Engineer: The target is protein adenylyltransferase: MITLQEIINTIRKLKDEIKKKYKVTSIGVFGSYIRAEQKEDSDIDILVDFADGADLIDLIELENFLIERLNFKVDVVPKRALREEFKDAILREVAYI

The starting nanobody, numbered sequentially along its chain, is: QVQLQESGGGLVQPGGSLRLSCAASGYGLYVFVSNWVRQAPGEGREWVSGILRRSGNKYYADSVKGRFTIARDNVKNTLYLLMDSLKSDDTAVYYCARTAYDPEAGEFREYWGQGTQVTVSS

Co-folded model of the target and the binder:
Amino acid sequence: MITLQEIINTIRKLKDEIKKKYKVTSIGVFGSYIRAEQKEDSDIDILVDFADGADLIDLIELENFLIERLNFKVDVVPKRALREEFKDAILREVAYI
Amino acid sequence: QVQLQESGGGLVQPGGSLRLSCAASGYGLYVFVSNWVRQAPGEGREWVSGILRRSGNKYYADSVKGRFTIARDNVKNTLYLLMDSLKSDDTAVYYCARTAYDPEAGEFREYWGQGTQVTVSS
């Protein structure tokens, strides 16, 4: 089982590539891994803010890139897909990288 | 076109329970989150609960934590809201809402149902 620190370290090393290639402006970990409630089959929840001009292909390719580099299931959630109150609930726990 | 239809509302006494359902039909979009949102008479819309598409992680407004449960059935493409310990303050029209990417518009869009009335009164 991958640890939260391993997730953060891996993404931190890749951050410049992620931002440049997939039009990402911010990236953070949230969900069960932050709360230490993850199970063997839990996805890694990643909150992402995309720059203008990003589309669904950028999101899907980023998700696949992270799955490949972490060798674990990843759920990339774009910040602008969240209603404000839902976003606020996530922002109370997110660890930005 | 995506169509959402809520059901399961009604009149219930305080302390009672209801189960709301939201059936989705139409061609599939890449959905990111599904939500329940409510609107009481004379008030703005209030987010109640949400669930993430892939992970299934669930989030709740403070006003409903511990009393309401969001759930889904991906095979039936149906979203649920199980409401327990209902109070008069829970009286509202309840809507399901999904956020998906619309490739024709090139943007994220919210898709809404028509709403179902929940009334909690003695």

Analyst: All structures and binding effects here are model predictions, with no assay behind them.

Engineer: What does Tyr59→Val in the binder's CDR2 do?

Analyst: Predicted affinity barely changes. Tyrosine lies against target Phe30, Phe86, Ala89, Ile90 and Glu93, and hydrogen-bonds to Arg35 and Glu93. Valine reaches only Phe86 and Ala89, so the contacts don't explain the tolerance. The starting design remains the running best.

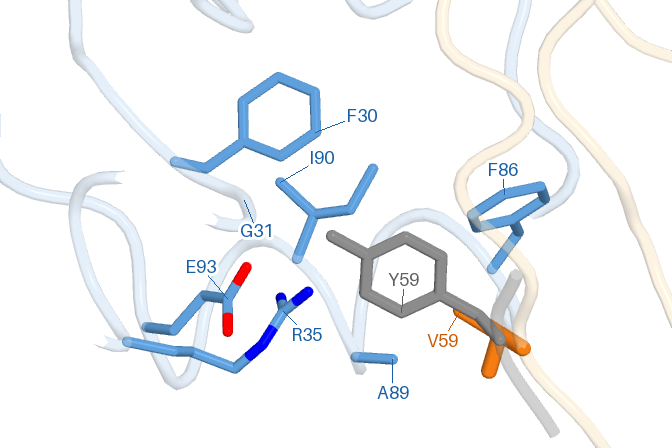
Tyr59→Val near target Arg35, Phe86 and Glu93, with the old side chain gray, the new orange and target residues blue. The close-ups each come from a single predicted structure, whose polar contacts are dashed; some don't hold up in repeat predictions, and the text doesn't count them.

Engineer: And Ser55→Asn, in the same loop?

Analyst: Predicted affinity falls sharply. Serine sits against target Asp43 and hydrogen-bonds to Asp45 and Asp75. The mutant has no reliable pose; perhaps this acidic site lacks room for an amide.

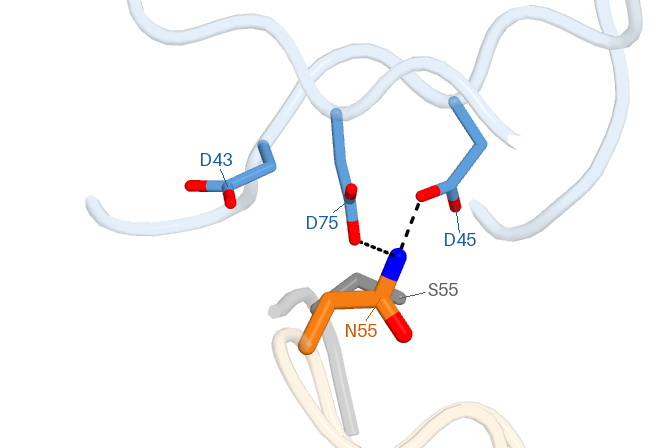
Ser55→Asn beside target Asp43, Asp45 and Asp75.

Engineer: What about Asn57→Ile with Tyr59→Pro, both in CDR2?

Analyst: The pair leaves predicted affinity about level and is not kept. Isoleucine trades a hydrogen bond to target Asp45 for contact with Phe86, while proline retains only Phe86 and Ala89. New nonpolar contact may offset the lost bonds.

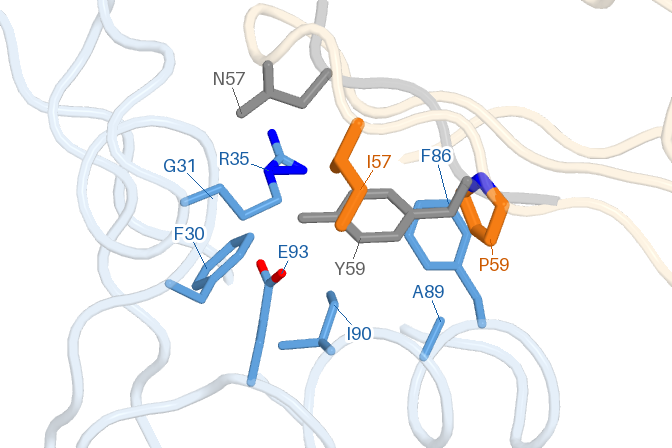
Asn57→Ile and Tyr59→Pro near target Phe86 and Ala89.

Engineer: How does Ser55→Lys fare?

Analyst: It lowers predicted affinity. Lysine loses serine's hydrogen bonds and merely grazes target Asp41. Fit seems to matter more here than opposite charge.

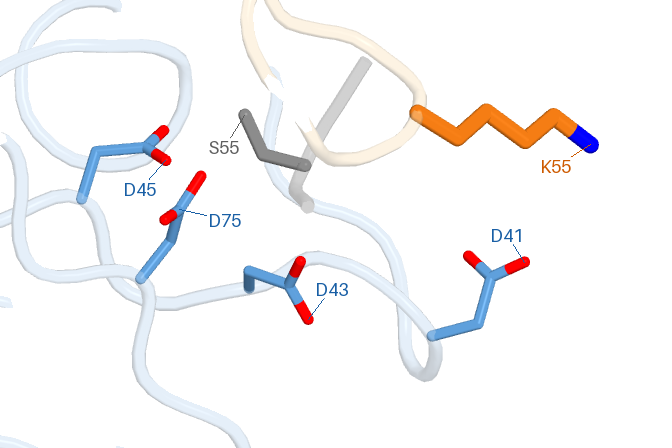
Ser55→Lys with target Asp41, Asp43, Asp45 and Asp75.

Engineer: And Arg54→Lys in CDR2 with Phe108→Tyr in CDR3?

Analyst: Predicted affinity rises, making this the running best. Lysine keeps arginine's salt bridge to target Glu63 and hydrogen bond to the Val74 backbone, but loses the Asp43 bridge. Tyrosine, like phenylalanine, rests on target Pro78, Arg80 and Ala81. Neither change clearly explains the gain.

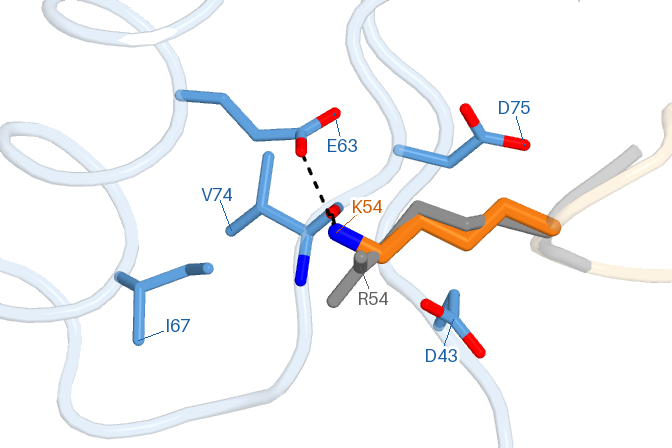
Arg54→Lys near target Asp43, Glu63 and Val74.

Engineer: What follows from Phe32→Tyr, Gly50→Met, Ser55→His and Tyr108→Glu?

Analyst: A steep fall in predicted affinity, with no dependable pose. In the running best, CDR1's Phe32 meets target Leu56, Leu59, Pro78 and Ala81, and CDR2's Gly50 brushes target Phe86. Added polarity or bulk could disturb either patch, though replacing binder Ser55 might suffice.

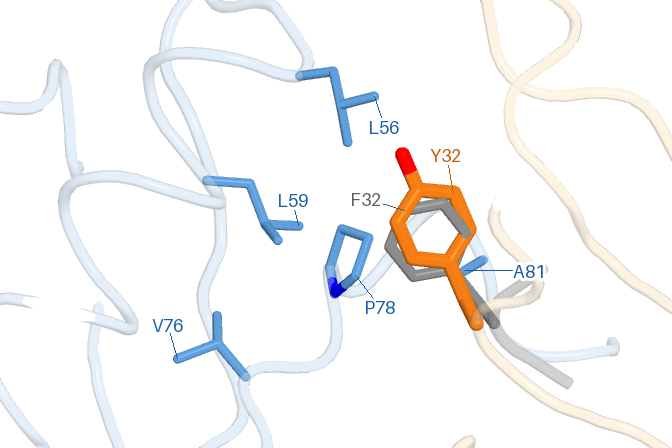
Phe32→Tyr among target Leu56, Leu59, Pro78 and Ala81.

Engineer: What about Leu52→Val, Tyr59→Val, Tyr101→Thr and Tyr108→Ile?

Analyst: Predicted affinity falls. In CDR2, Leu52 touches target Phe30, Val77 and Phe86, whereas valine reaches only Phe30; binder Val59 keeps only target Phe86. Both CDR3 replacements retain their partners, but binder Lys54 and Ser55 each lose a hydrogen bond. A looser CDR2 is a plausible cause.

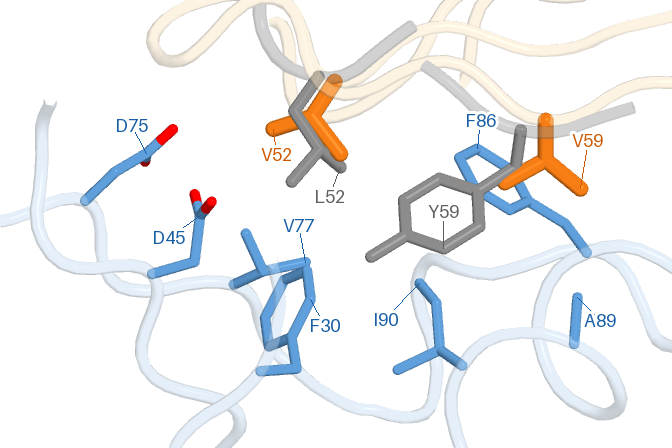
Leu52→Val and Tyr59→Val near target Phe30, Val77 and Phe86.

Engineer: And Lys54→His, Ser55→Lys, Thr99→Met and Tyr101→Phe?

Analyst: Together they cut predicted affinity sharply, and the binder cannot be placed with confidence. CDR3's Thr99 and Tyr101 ordinarily touch target Ala81 and Leu56, respectively. Ser55→Lys is already unfavorable alone, and mostly neutral histidine would probably forfeit the bridge to target Glu63.

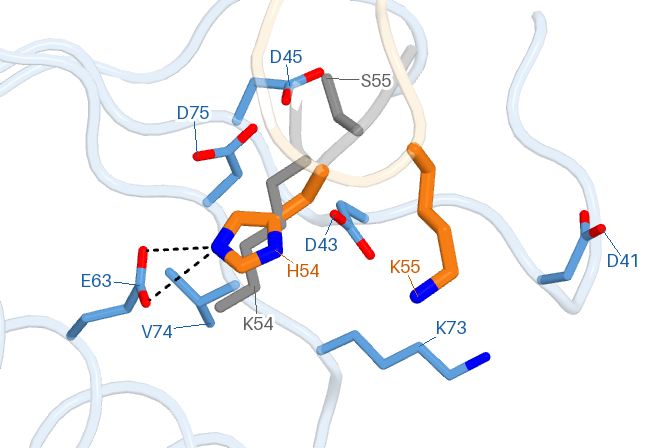
Lys54→His and Ser55→Lys near target Asp45, Glu63 and Asp75.

Engineer: What does Val33→Ala do in CDR1?

Analyst: Predicted affinity holds steady, and the running best stands. Alanine still touches target Phe86, so valine's extra methyl groups seem dispensable.

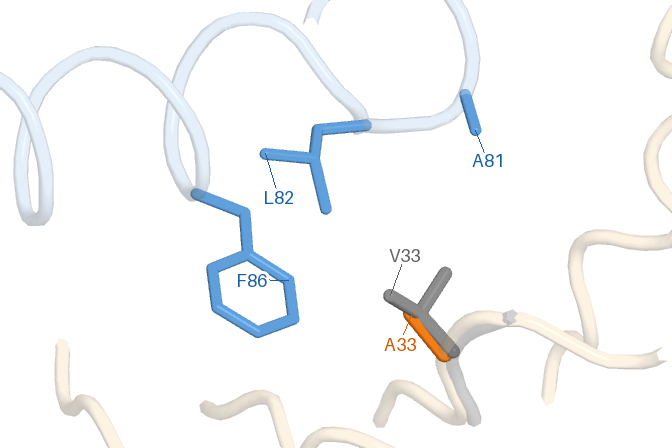
Val33→Ala beside target Ala81, Leu82 and Phe86.

Engineer: And Leu52→Asp?

Analyst: There is a large fall in predicted affinity. No trustworthy pose emerges, probably because a charge is costly to bury where leucine meets target Phe30, Val77 and Phe86.

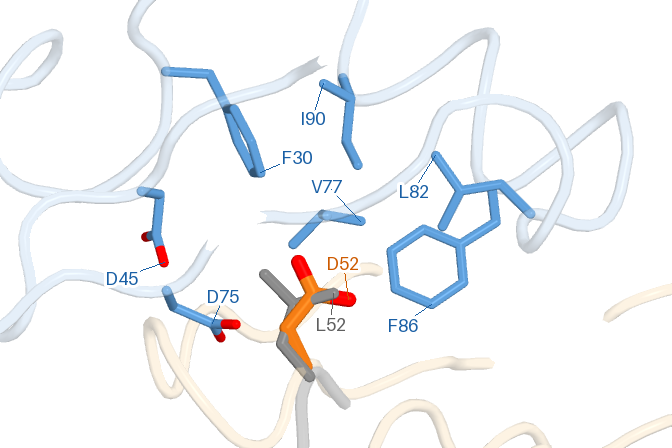
Leu52→Asp laid onto the earlier design's pose, near target Phe30, Val77 and Phe86.

Engineer: How about Leu52→Phe with Lys54→Ser?

Analyst: This mutant's predicted affinity drops steeply. Phenylalanine keeps leucine's partners and adds target Leu82 and Ile90, while serine swaps the Glu63 salt bridge and Val74 hydrogen bond for a bond to Asp43. Crowding or the lost charge could be responsible.

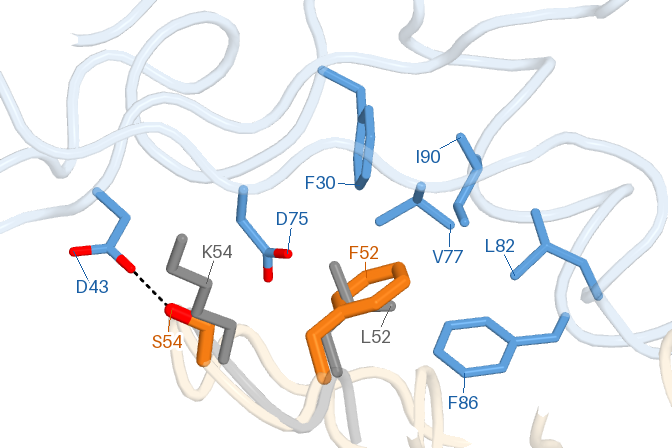
Leu52→Phe and Lys54→Ser with target Phe30, Asp43 and Phe86.

Engineer: What of Phe32→Tyr, Asn35→Asp, Ser55→Thr and Tyr101→Gly?

Analyst: Predicted affinity falls a long way. CDR1's Asp35 gains a salt bridge to target Arg83, but threonine loses serine's bonds to target Asp75, and both Tyr32 and Gly101 in the binder lose target Leu56. Those losses may outweigh the bridge.

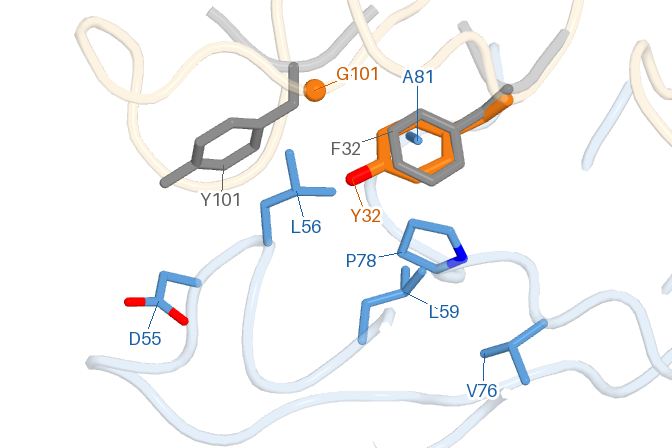
Phe32→Tyr and Tyr101→Gly near target Leu56, Leu59 and Pro78.

Engineer: And Asn57→Ser with Arg109→Glu?

Analyst: Predicted affinity is essentially unchanged, so neither carries forward. Serine keeps the hydrogen bond to target Asp45, though not to Arg35. CDR3 position 109 makes no lasting contact either way.

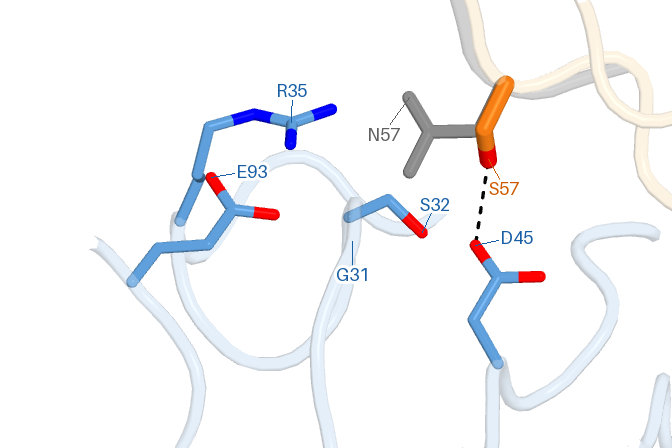
Asn57→Ser near target Arg35 and Asp45.

Engineer: What happens with Tyr101→Trp?

Analyst: It raises predicted affinity and becomes the running best. Tryptophan keeps the contact with target Leu56 and also reaches Asp55, suggesting that its broader ring covers this patch better.

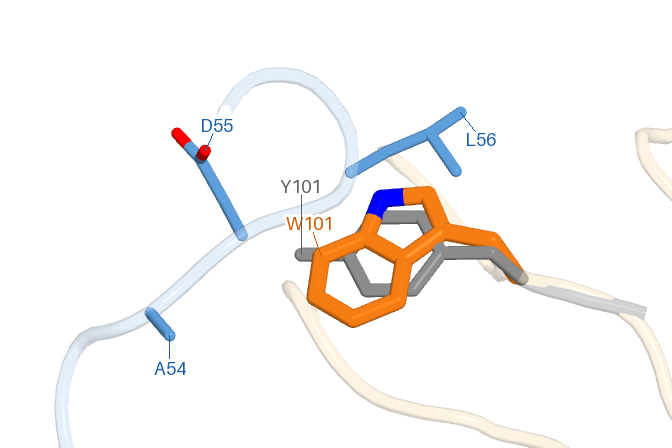
Tyr101→Trp beside target Ala54, Asp55 and Leu56.

Engineer: And Val33→Ala combined with Lys58→Ala?

Analyst: Predicted affinity rises, and both join the running best. Binder Ala33 still meets target Phe86, while CDR2 position 58 has no steady partner before or after. The earlier neutral result for Val33→Ala hints at Lys58→Ala or the combination, but the contacts offer no mechanism.

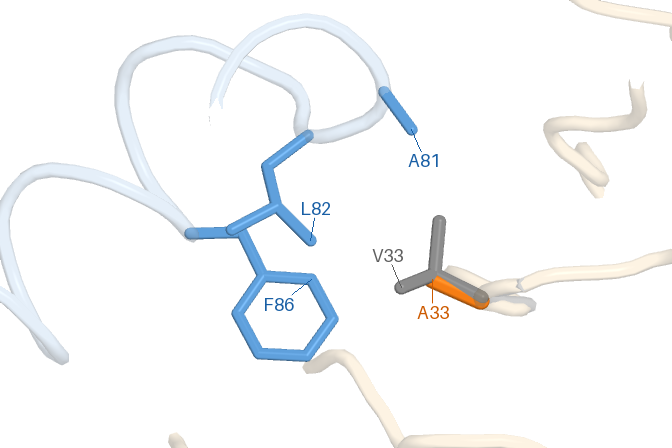
Val33→Ala with target Ala81, Leu82 and Phe86.

Engineer: How do Gly50→Glu and Tyr59→Leu fare?

Analyst: They lower predicted affinity greatly. Glutamate presses on target Phe86, which glycine only brushes, and leucine keeps Phe86 alone of tyrosine's partners. Since binder position 59 tolerates other replacements, a charge against that ring is the likelier cause.

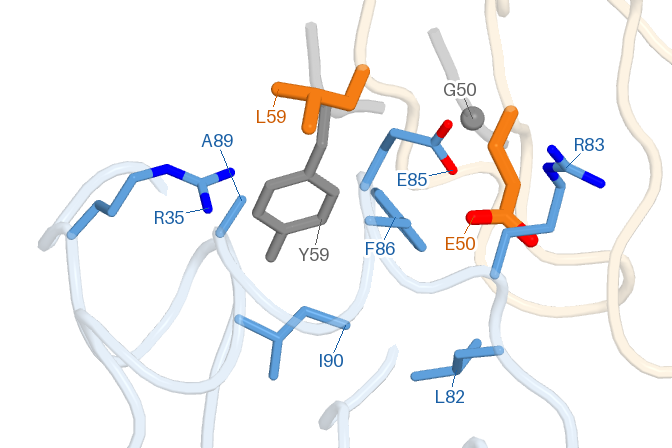
Gly50→Glu and Tyr59→Leu near target Glu85, Phe86 and Ala89.

Engineer: What about Tyr59→Phe, Thr99→Tyr, Trp101→Asn and Glu110→Trp?

Analyst: Predicted affinity plunges, leaving the pose uncertain. The mutations remove the hydroxyl that bonds to target Arg35 and Glu93, the threonine that bonds to Ala81, the ring on Leu56 and CDR3's acidic partner for Arg83. Their effects cannot be separated.

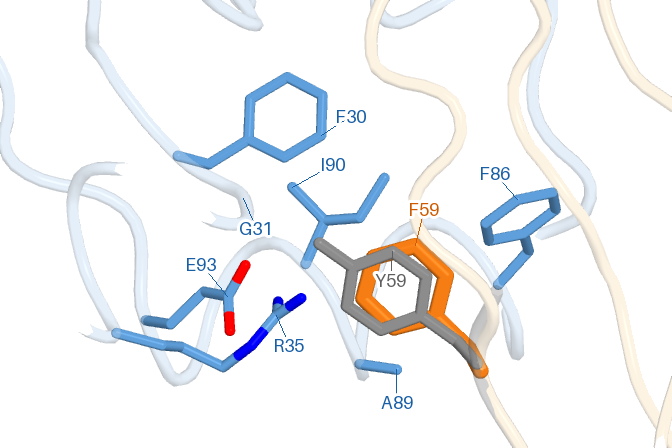
Tyr59→Phe laid onto the earlier design's pose, near target Arg35, Phe86 and Glu93.

Engineer: And Arg53→Tyr in CDR2, with Thr99→Asn, Glu104→Asp and Arg109→Val in CDR3?

Analyst: A rise in predicted affinity makes this the running best. Asparagine preserves threonine's hydrogen bond to the target's Ala81 backbone; the other positions lack steady contacts before and after. Binder Tyr30 gains target Leu59, and binder Asp62 forms a salt bridge with target Arg92, although binder Lys54 loses its bond to target Val74. The benefit may be indirect.

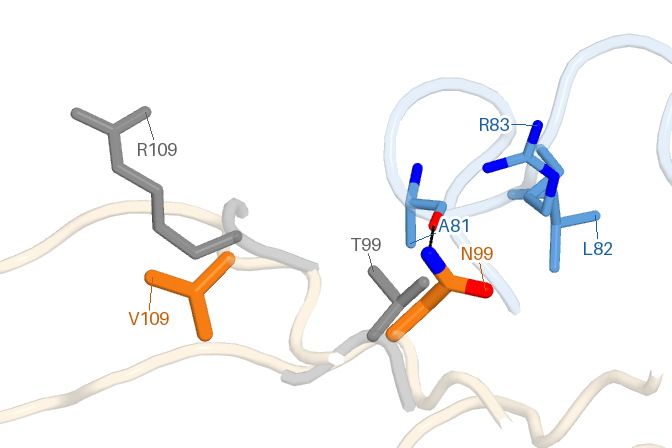
Thr99→Asn and Arg109→Val with target Ala81, Leu82 and Arg83.

Engineer: What does Leu29→Ser do in CDR1?

Analyst: Predicted affinity stays about the same, and the mutation is not kept. Neither side chain steadily touches the target, and a new salt bridge from binder Glu107 to target Arg80 brings no evident benefit.

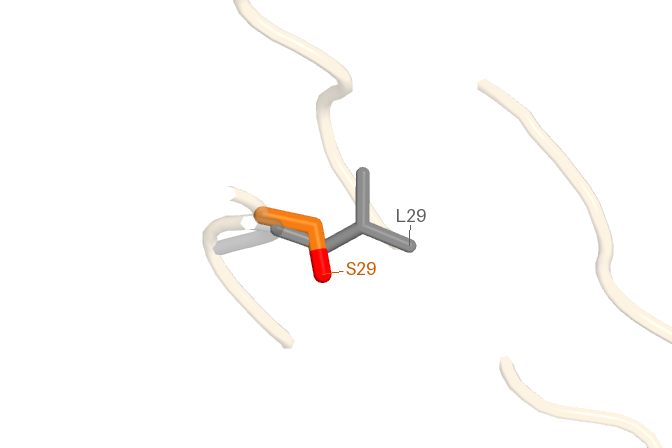
Leu29→Ser, with no target residue close enough to draw.

Engineer: Which design is best overall?

Analyst: The one carrying Val33→Ala, Arg53→Tyr, Arg54→Lys, Lys58→Ala, Thr99→Asn, Tyr101→Trp, Glu104→Asp, Phe108→Tyr and Arg109→Val. Its interface is confidently modelled, and its predicted affinity is far above the start's: QVQLQESGGGLVQPGGSLRLSCAASGYGLYVFASNWVRQAPGEGREWVSGILYKSGNAYYADSVKGRFTIARDNVKNTLYLLMDSLKSDDTAVYYCARNAWDPDAGEYVEYWGQGTQVTVSS

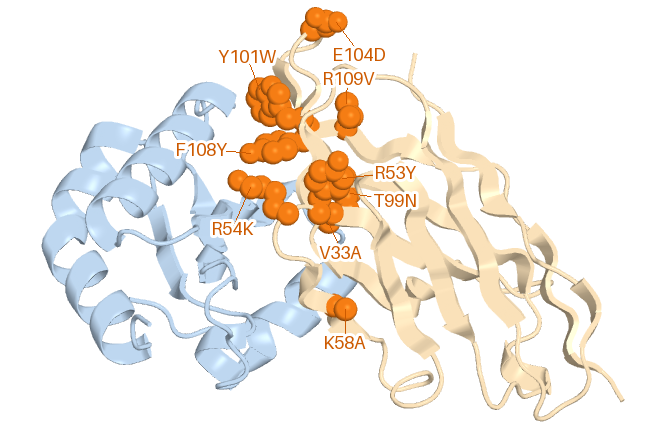
The final complex, with the target pale blue, the binder pale orange and side chains that differ from the start as orange spheres.

Engineer: What does this target want from a binder?

Analyst: In CDR2, the predictions favor a medium-sized hydrophobic Leu52 against target Phe30, Val77 and Phe86, a positive residue at 54 for target Glu63, and a small, hydrogen-bonding Ser55 among the target's aspartates. Binder positions 57 and 59 are more forgiving.

Elsewhere they favor aromatic rings at binder 32, 101 and 108, notably tryptophan at 101, over the target's Leu56, Leu59, Pro78 and Ala81. The best design also keeps a hydrogen bond from binder 99 to target Ala81 and a salt bridge from binder Glu110 to target Arg83, though neither is tested alone.

They argue against enlarging binder Ser55, burying charge at 52 or probably 50, and assuming that more contacts mean higher predicted affinity.